Researcher: A site that mixes oily side chains with acidic and basic ones asks a binder to cover the grease without stranding a charge. Ours is on a nuclear transport factor 2 family protein from Streptomyces, and the binder is a nanobody, numbered sequentially along its chain.

Target: MTQTTTAVIDRYITLFDRLAHDPAAPEEILALFAPDATVQLFEGQEALVGISALEELYGGFAQGMVDSKHVWTTTKLDDGRIELRWLHASRRVDDRLVALSGVEYVALDADGLITSLDNRMVTSDSRL

Starting nanobody: QVQLVESGGGSVQAGGSLRLSCAASGQPLMSLNVGWFRQAPGKEREGVAALLPLFSNKYYADSVKGRFTVSLDNAKNTVYLQMNSLKPEDTALYYCAAGQMGGRISIDSKKYKYWGQGTQVTVSA

The predicted pose of the binder on its target:
Amino acid sequence: MTQTTTAVIDRYITLFDRLAHDPAAPEEILALFAPDATVQLFEGQEALVGISALEELYGGFAQGMVDSKHVWTTTKLDDGRIELRWLHASRRVDDRLVALSGVEYVALDADGLITSLDNRMVTSDSRL
Amino acid sequence: QVQLVESGGGSVQAGGSLRLSCAASGQPLMSLNVGWFRQAPGKEREGVAALLPLFSNKYYADSVKGRFTVSLDNAKNTVYLQMNSLKPEDTALYYCAAGQMGGRISIDSKKYKYWGQGTQVTVSA
């Protein structure tokens, strides 16, 4: 049973989708991270570091989305990281529809907290 | 490592429209915070509009709200500022700027690392 490692990822994605309409979701999603966790959303981007930066990140998503839906799969890698393949559709506050996809590499510490999220977001040429 | 080049400035009579463009190279604008700033003669540079492309968050200064619209063409890596119902008070040198994506929208110019050279907008009465 791989509930602990996949459970954190499933909770992260579920909380992400809740950012669109649940004011408790930003605090709950931040609770999944280690204090000095890093997030890189695009390859080559300077990583965001620490809870204060992550609060700004997920607060931004919460302010910008009115609906959010993911479909995803996870694969445990030999080095202990989780490979997360995701599709995401959202409706934004200006009524635009945005569809993105990507691959994300997630590292956990021994307590099951996220220490890094390294995303390789595929840029869509969509006209939504 | 990001270069920004503005275009589309010019002269127009009050009530007219202009569209400014800012083409970026080096990094996708989708991964950055983007802002439009302006500086009139004898005044400090001020934030006019900001966009967090990934989040679709937008900000407009009160003086331009309802008249200006910021948008992104991701395929061209270009951000636009559509300026309608222009007033003489909009006369300024307009700058495109980009900074690290932080999740919160900001018009604090110190949050922006990369700047264009500016494009002049002149609105006559």

Modeller: All structures and binding effects here are computed predictions, not measurements. Initially, the binder's CDR1 rests on target F42, CDR2 reaches target F61 and R92, and CDR3 meets target L41, F42 and L48. Each round makes replacements in the current lead, the best design so far, and is compared with it.

Researcher: Does S31D, in CDR1, make the binder stickier?

Modeller: No, it is predicted to be much less sticky. Serine lies against target F42, whereas the variant has no reliable placement. A short carboxylate may sit poorly beside that ring.

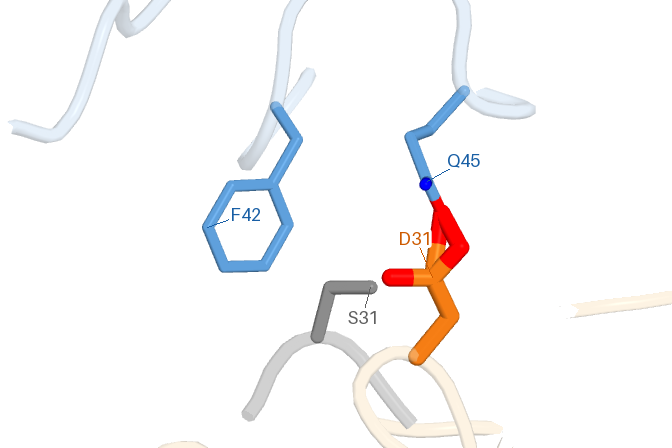
S31D near target F42 and Q45, with the old side chain gray, the new one orange and target residues blue. The close-ups each come from a single predicted structure, whose polar contacts are dashed; the discussion ignores those that don't recur across predictions.

Researcher: Is the variant with Q100L and G103N, both in CDR3, a stronger binder?

Modeller: No, weaker in the prediction. Originally Q100 contacts target L48, and G103 skims the target helix around L57. With both replaced, the binding position is uncertain, and neither can be blamed alone.

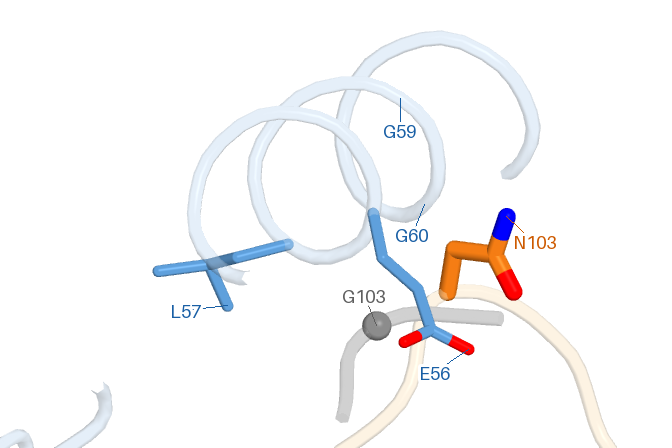
G103N beside target E56, L57, G59 and G60.

Researcher: With M101F in CDR3, is binding tightened or loosened?

Modeller: Seemingly neither, as modelled. The ring keeps target L41 and trades F42 for L57, while binder S31 gains a backbone hydrogen bond to target Q45. One hydrophobic fit appears to substitute for another.

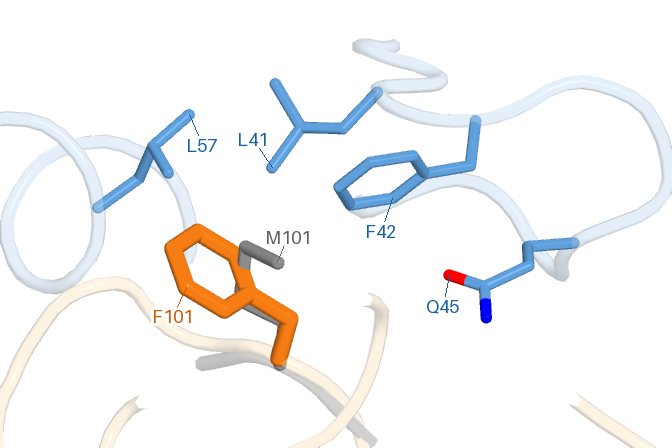
M101F among target L41, F42, Q45 and L57.

Researcher: Is L54V, in CDR2, a favourable change?

Modeller: It is predicted to be neutral. Valine is smaller but retains leucine's contacts with target F42 and F61, and the backbone hydrogen bond to target R92.

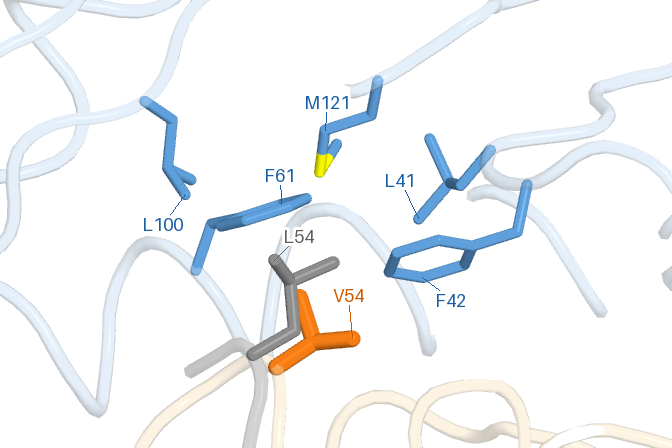
L54V with target L41, F42, F61, L100 and M121.

Researcher: Does F55W, next door, make it stickier?

Modeller: No, about equally sticky by prediction. Phenylalanine covers target L57, G60 and F61; the larger tryptophan meets F61, M65 and R92. Binder R104 also gains salt bridges to target E55 and E56, without net benefit.

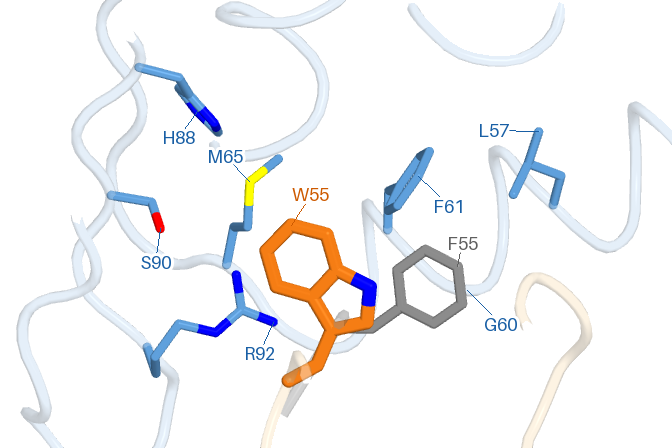
F55W with target L57, G60, F61, M65 and R92.

Researcher: Is the CDR1 variant M30I a stronger binder?

Modeller: No, it is computed to be equivalent. Isoleucine keeps methionine's contact with target F42 and adds T123, and binder S31 bonds to target Q45 through the backbone. Either hydrophobic shape seems acceptable.

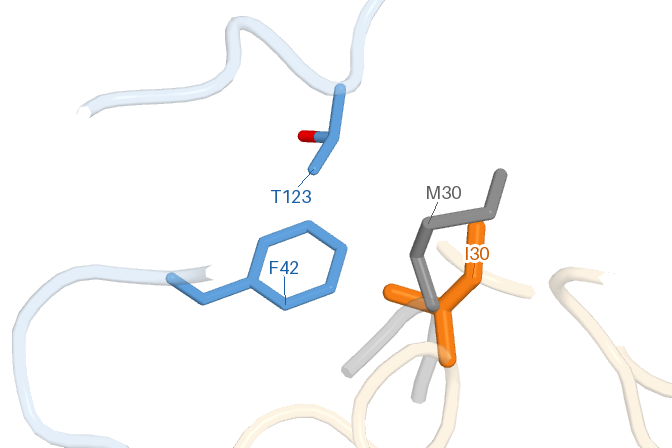
M30I beside target F42 and T123.

Researcher: With S31E and L54I together, is binding tightened or loosened?

Modeller: Greatly tightened, by the look of the prediction, so both enter the current lead. The binder repositions. E31 keeps target F42 and adds a backbone hydrogen bond to Q45. Position 54 leaves target F42 and F61 for L100, M121 and T123, its backbone bond moving from R92 to R127. Binder N57 now bonds to target R92, and binder R104 pairs with target E55 and E56.

Glutamate's extra methylene may let it touch the ring while holding its charge farther away than aspartate can, but neither replacement is isolated.

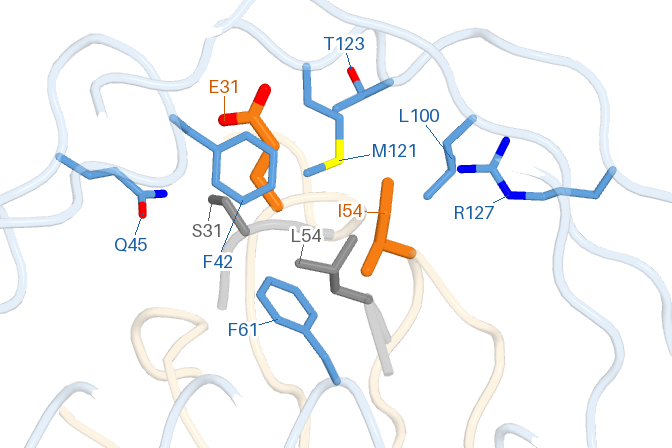
S31E and L54I with target F42, Q45, F61, L100, M121, T123 and R127.

Researcher: Is R104K, in CDR3, favourable?

Modeller: No, it is predicted to be strongly unfavourable. Arginine bridges to target E55 and E56 and lies along G59, G60 and Q63; lysine merely rests against E56. The binder shifts, and its N57 and I105 lose hydrogen bonds. Keeping the positive charge does not preserve the arrangement.

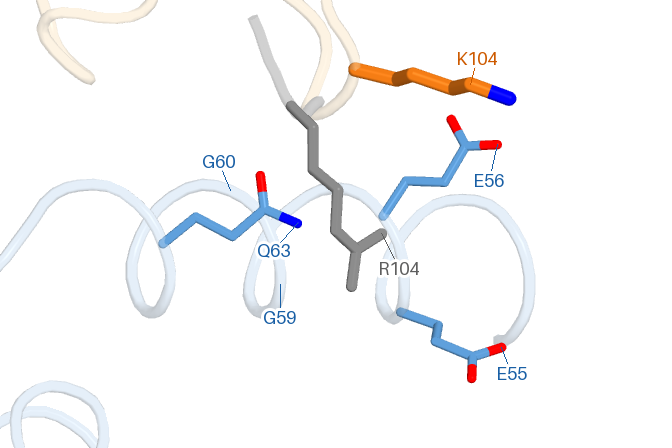
R104K beside target E55, E56, G59, G60 and Q63.

Researcher: Do Q27F and M30F, in CDR1, make it stickier?

Modeller: No, far less sticky in the model. Glutamine's hydrogen bond to target Q45 goes, and F27 only grazes that area. F30 meets target L100 and S124, where methionine just brushed T123 and R127. The binder moves, losing R104's bridge to target E55. Either ring could be responsible.

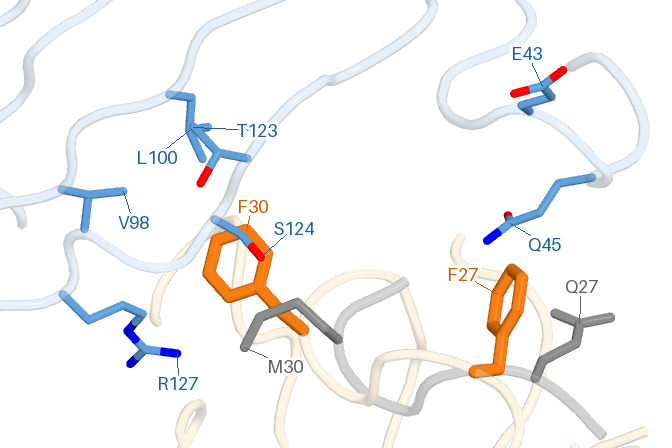
Q27F and M30F with target E43, Q45, L100, T123, S124 and R127.

Researcher: Is the Q100N variant a stronger binder?

Modeller: No, it is expected to be much weaker. The shorter amide actually sits more firmly on target Q45, which glutamine only grazes. However, binder R104 loses its salt bridges and binder N57 its bond to target R92, so the cost may arise elsewhere in the interface.

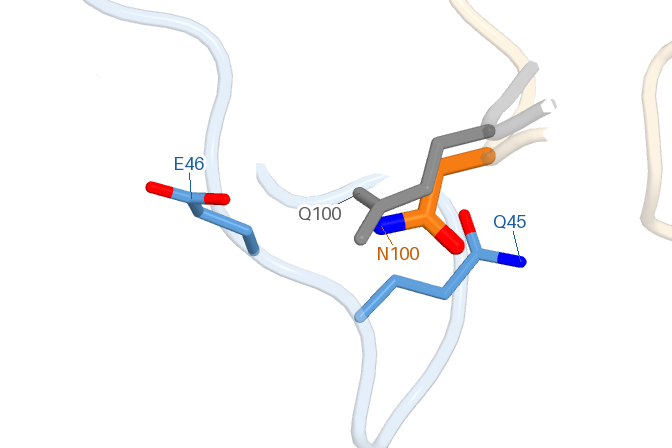
Q100N near target Q45 and E46.

Researcher: With I54K and R104K, is binding tightened or loosened?

Modeller: Greatly loosened, going by the prediction, which finds no dependable binding position. Lysine at 54 would put a charge where isoleucine meets hydrophobic target L100 and M121. That looks costly, but R104K, which replaces the partner of target E55 and E56, already does harm alone.

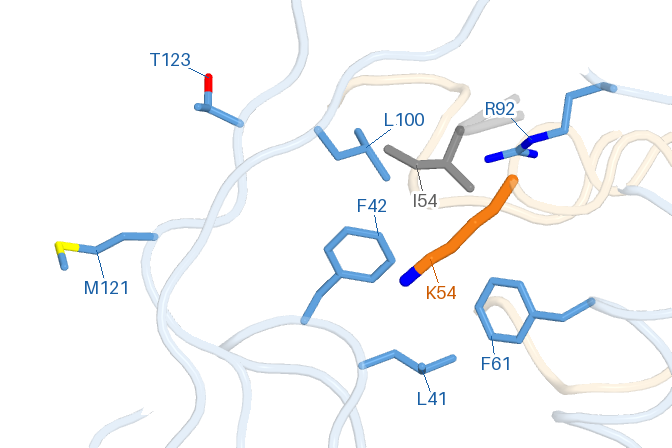
I54K among target L41, F42, F61, R92, L100, M121 and T123.

Researcher: Is R104G favourable?

Modeller: It is predicted to be neither favourable nor harmful, and arginine stays. Glycine gives up the bridges to target E55 and E56, but binder G103 gains a main-chain hydrogen bond with target F61, and binder I54 gains target F42. Glycine's flexibility may permit compensation that lysine does not. The bridges appear dispensable.

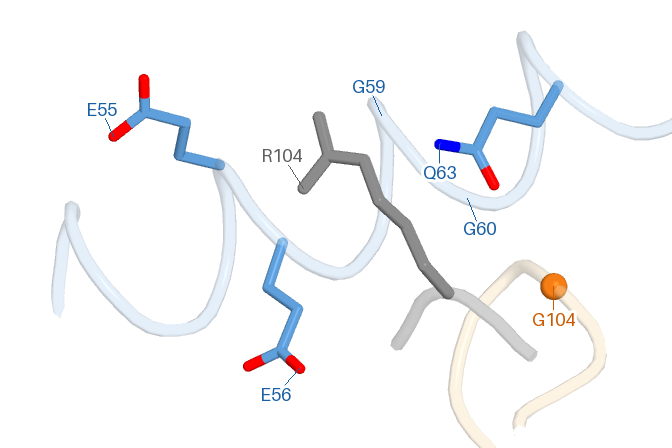
R104G with target E55, E56, G59, G60 and Q63.

Researcher: Does M101F make the current lead stickier?

Modeller: Yes, stickier as computed, and it is carried forward. Methionine touches target L41 and F42; phenylalanine reaches L41, L57 and F61. Binder G102 and R104 gain backbone hydrogen bonds to target L57 and E56. Since this replacement was neutral earlier, its value seems to depend on the setting created by S31E and L54I.

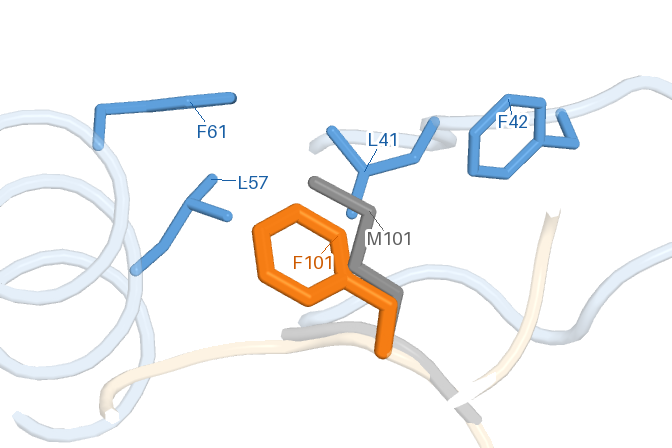
M101F among target L41, F42, L57 and F61.

Researcher: Is the G103L variant a stronger binder?

Modeller: No, far weaker by prediction. Glycine only skims the target helix, while leucine reaches target L41 and F61. Binder F101 loses target L41, and binder S56 and N57 lose hydrogen bonds. The added bulk probably competes for space that F101 already uses.

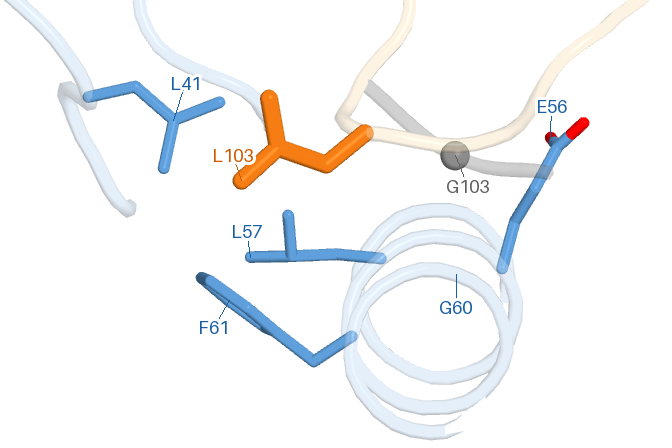
G103L with target L41, E56, L57, G60 and F61.

Researcher: With Q100N and G103L combined, is binding tightened or loosened?

Modeller: Sharply loosened, as modelled. Asparagine bonds to target Q45 in place of glutamine's bond to the E46 backbone, and leucine lands on target L48 and L57. The binder shifts, taking its I54 off target L100 and M121. Each replacement has fared badly alone, and pairing them brings no rescue.

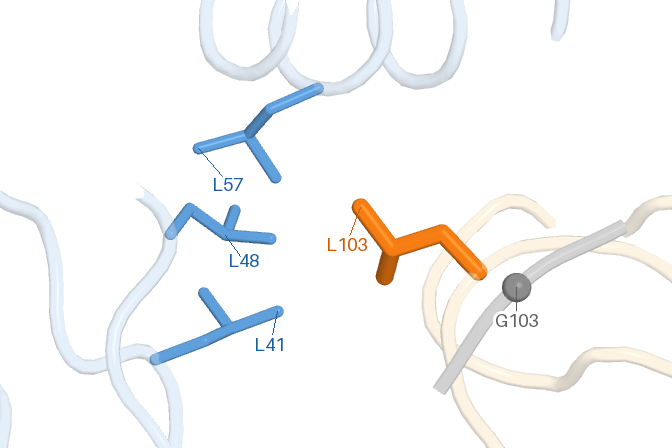
G103L near target L41, L48 and L57, with the old binder laid onto the new pose.

Researcher: Is F55R favourable?

Modeller: Yes, it is predicted to be favourable and joins the current lead. Phenylalanine contacts target F61, R92 and L100. Arginine keeps F61, adds G60, and forms a salt bridge with E56 plus a hydrogen bond to its backbone. Its long stem and charged tip plausibly suit this boundary between oily and acidic surface.

The binder also repositions: its I54 gains target L41 and F61, and its E31 bonds to target T123, although its F101 leaves target F61.

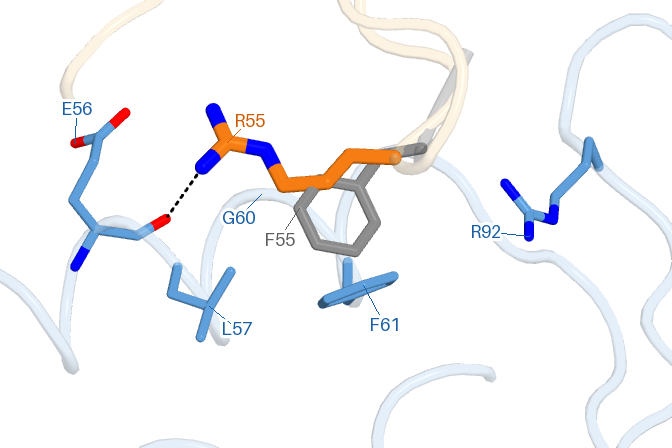
F55R with target E56, L57, G60, F61 and R92, the old binder being laid onto the new pose.

Researcher: Do S56V, in CDR2, and R104K make it stickier?

Modeller: No, much less sticky in the prediction. Serine hydrogen-bonds to target R92, which valine scarcely reaches. Lysine leans on target E56, which R104 now only brushes, and binder R55 loses its bridge there. This pairing cannot apportion the loss.

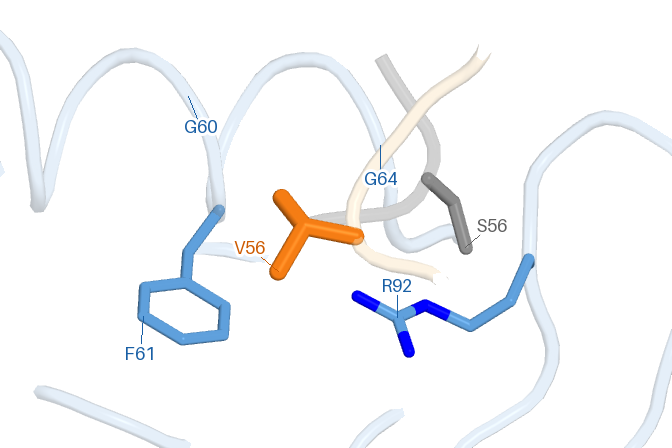
S56V near target G60, F61, G64 and R92.

Researcher: Is the variant with S56V alone a stronger binder?

Modeller: No, it is predicted to be far weaker, so this replacement suffices for a large loss. Valine touches target R92 but has no hydroxyl to bond with it. Binder R55 loses its bridge to target E56, and binder N57 loses target G60, suggesting that serine steadies this stretch of CDR2.

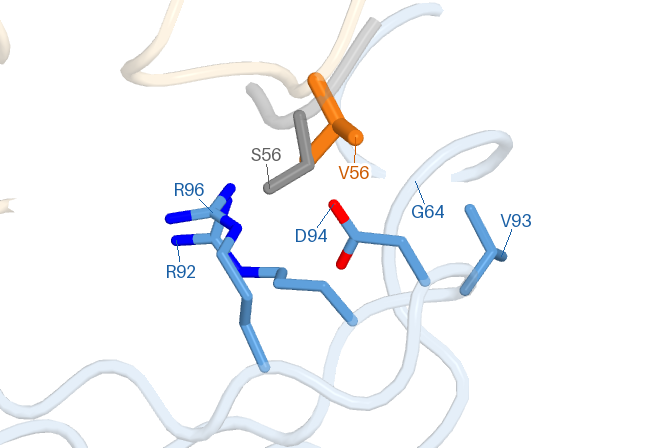
S56V with target G64, R92, V93, D94 and R96.

Researcher: Which design comes out best overall?

Modeller: The one carrying S31E, L54I, F55R and M101F. Its predicted binding is far better than the start's, and its interface is modelled with confidence.

Final nanobody: QVQLVESGGGSVQAGGSLRLSCAASGQPLMELNVGWFRQAPGKEREGVAALLPIRSNKYYADSVKGRFTVSLDNAKNTVYLQMNSLKPEDTALYYCAAGQFGGRISIDSKKYKYWGQGTQVTVSA

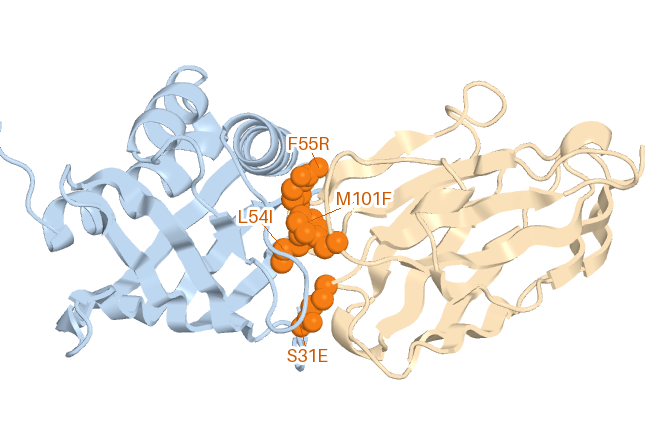
The final complex, with the target pale blue, the binder pale orange and side chains that differ from the start as orange spheres.

Researcher: What does this target want from a binder?

Modeller: The predictions favor a hydrophobic centre with polar anchors around it. Binder I54 covers target L41, F42, F61, L100 and M121, while binder F101 meets target L41, F42 and L57. Binder E31, introduced together with I54, lies on target F42 and bonds to Q45 and T123.

In CDR2, they favor arginine at 55 for target E56 and a small hydrogen-bonding serine at 56 for target R92. Binder N57 bonds to the target G60 backbone, and binder K58 pairs with target D94. In CDR3, they favor glutamine at 100 and glycine at 103, with arginine or, in the one setting tried, glycine at 104.

They argue against aspartate at 31, valine at 56, asparagine at 100, leucine at 103 and lysine at 104. Lysine at 54 and rings at 27 and 30 are suspect, though seen only in combinations. A new local contact deserves caution when it displaces those its neighbours already make.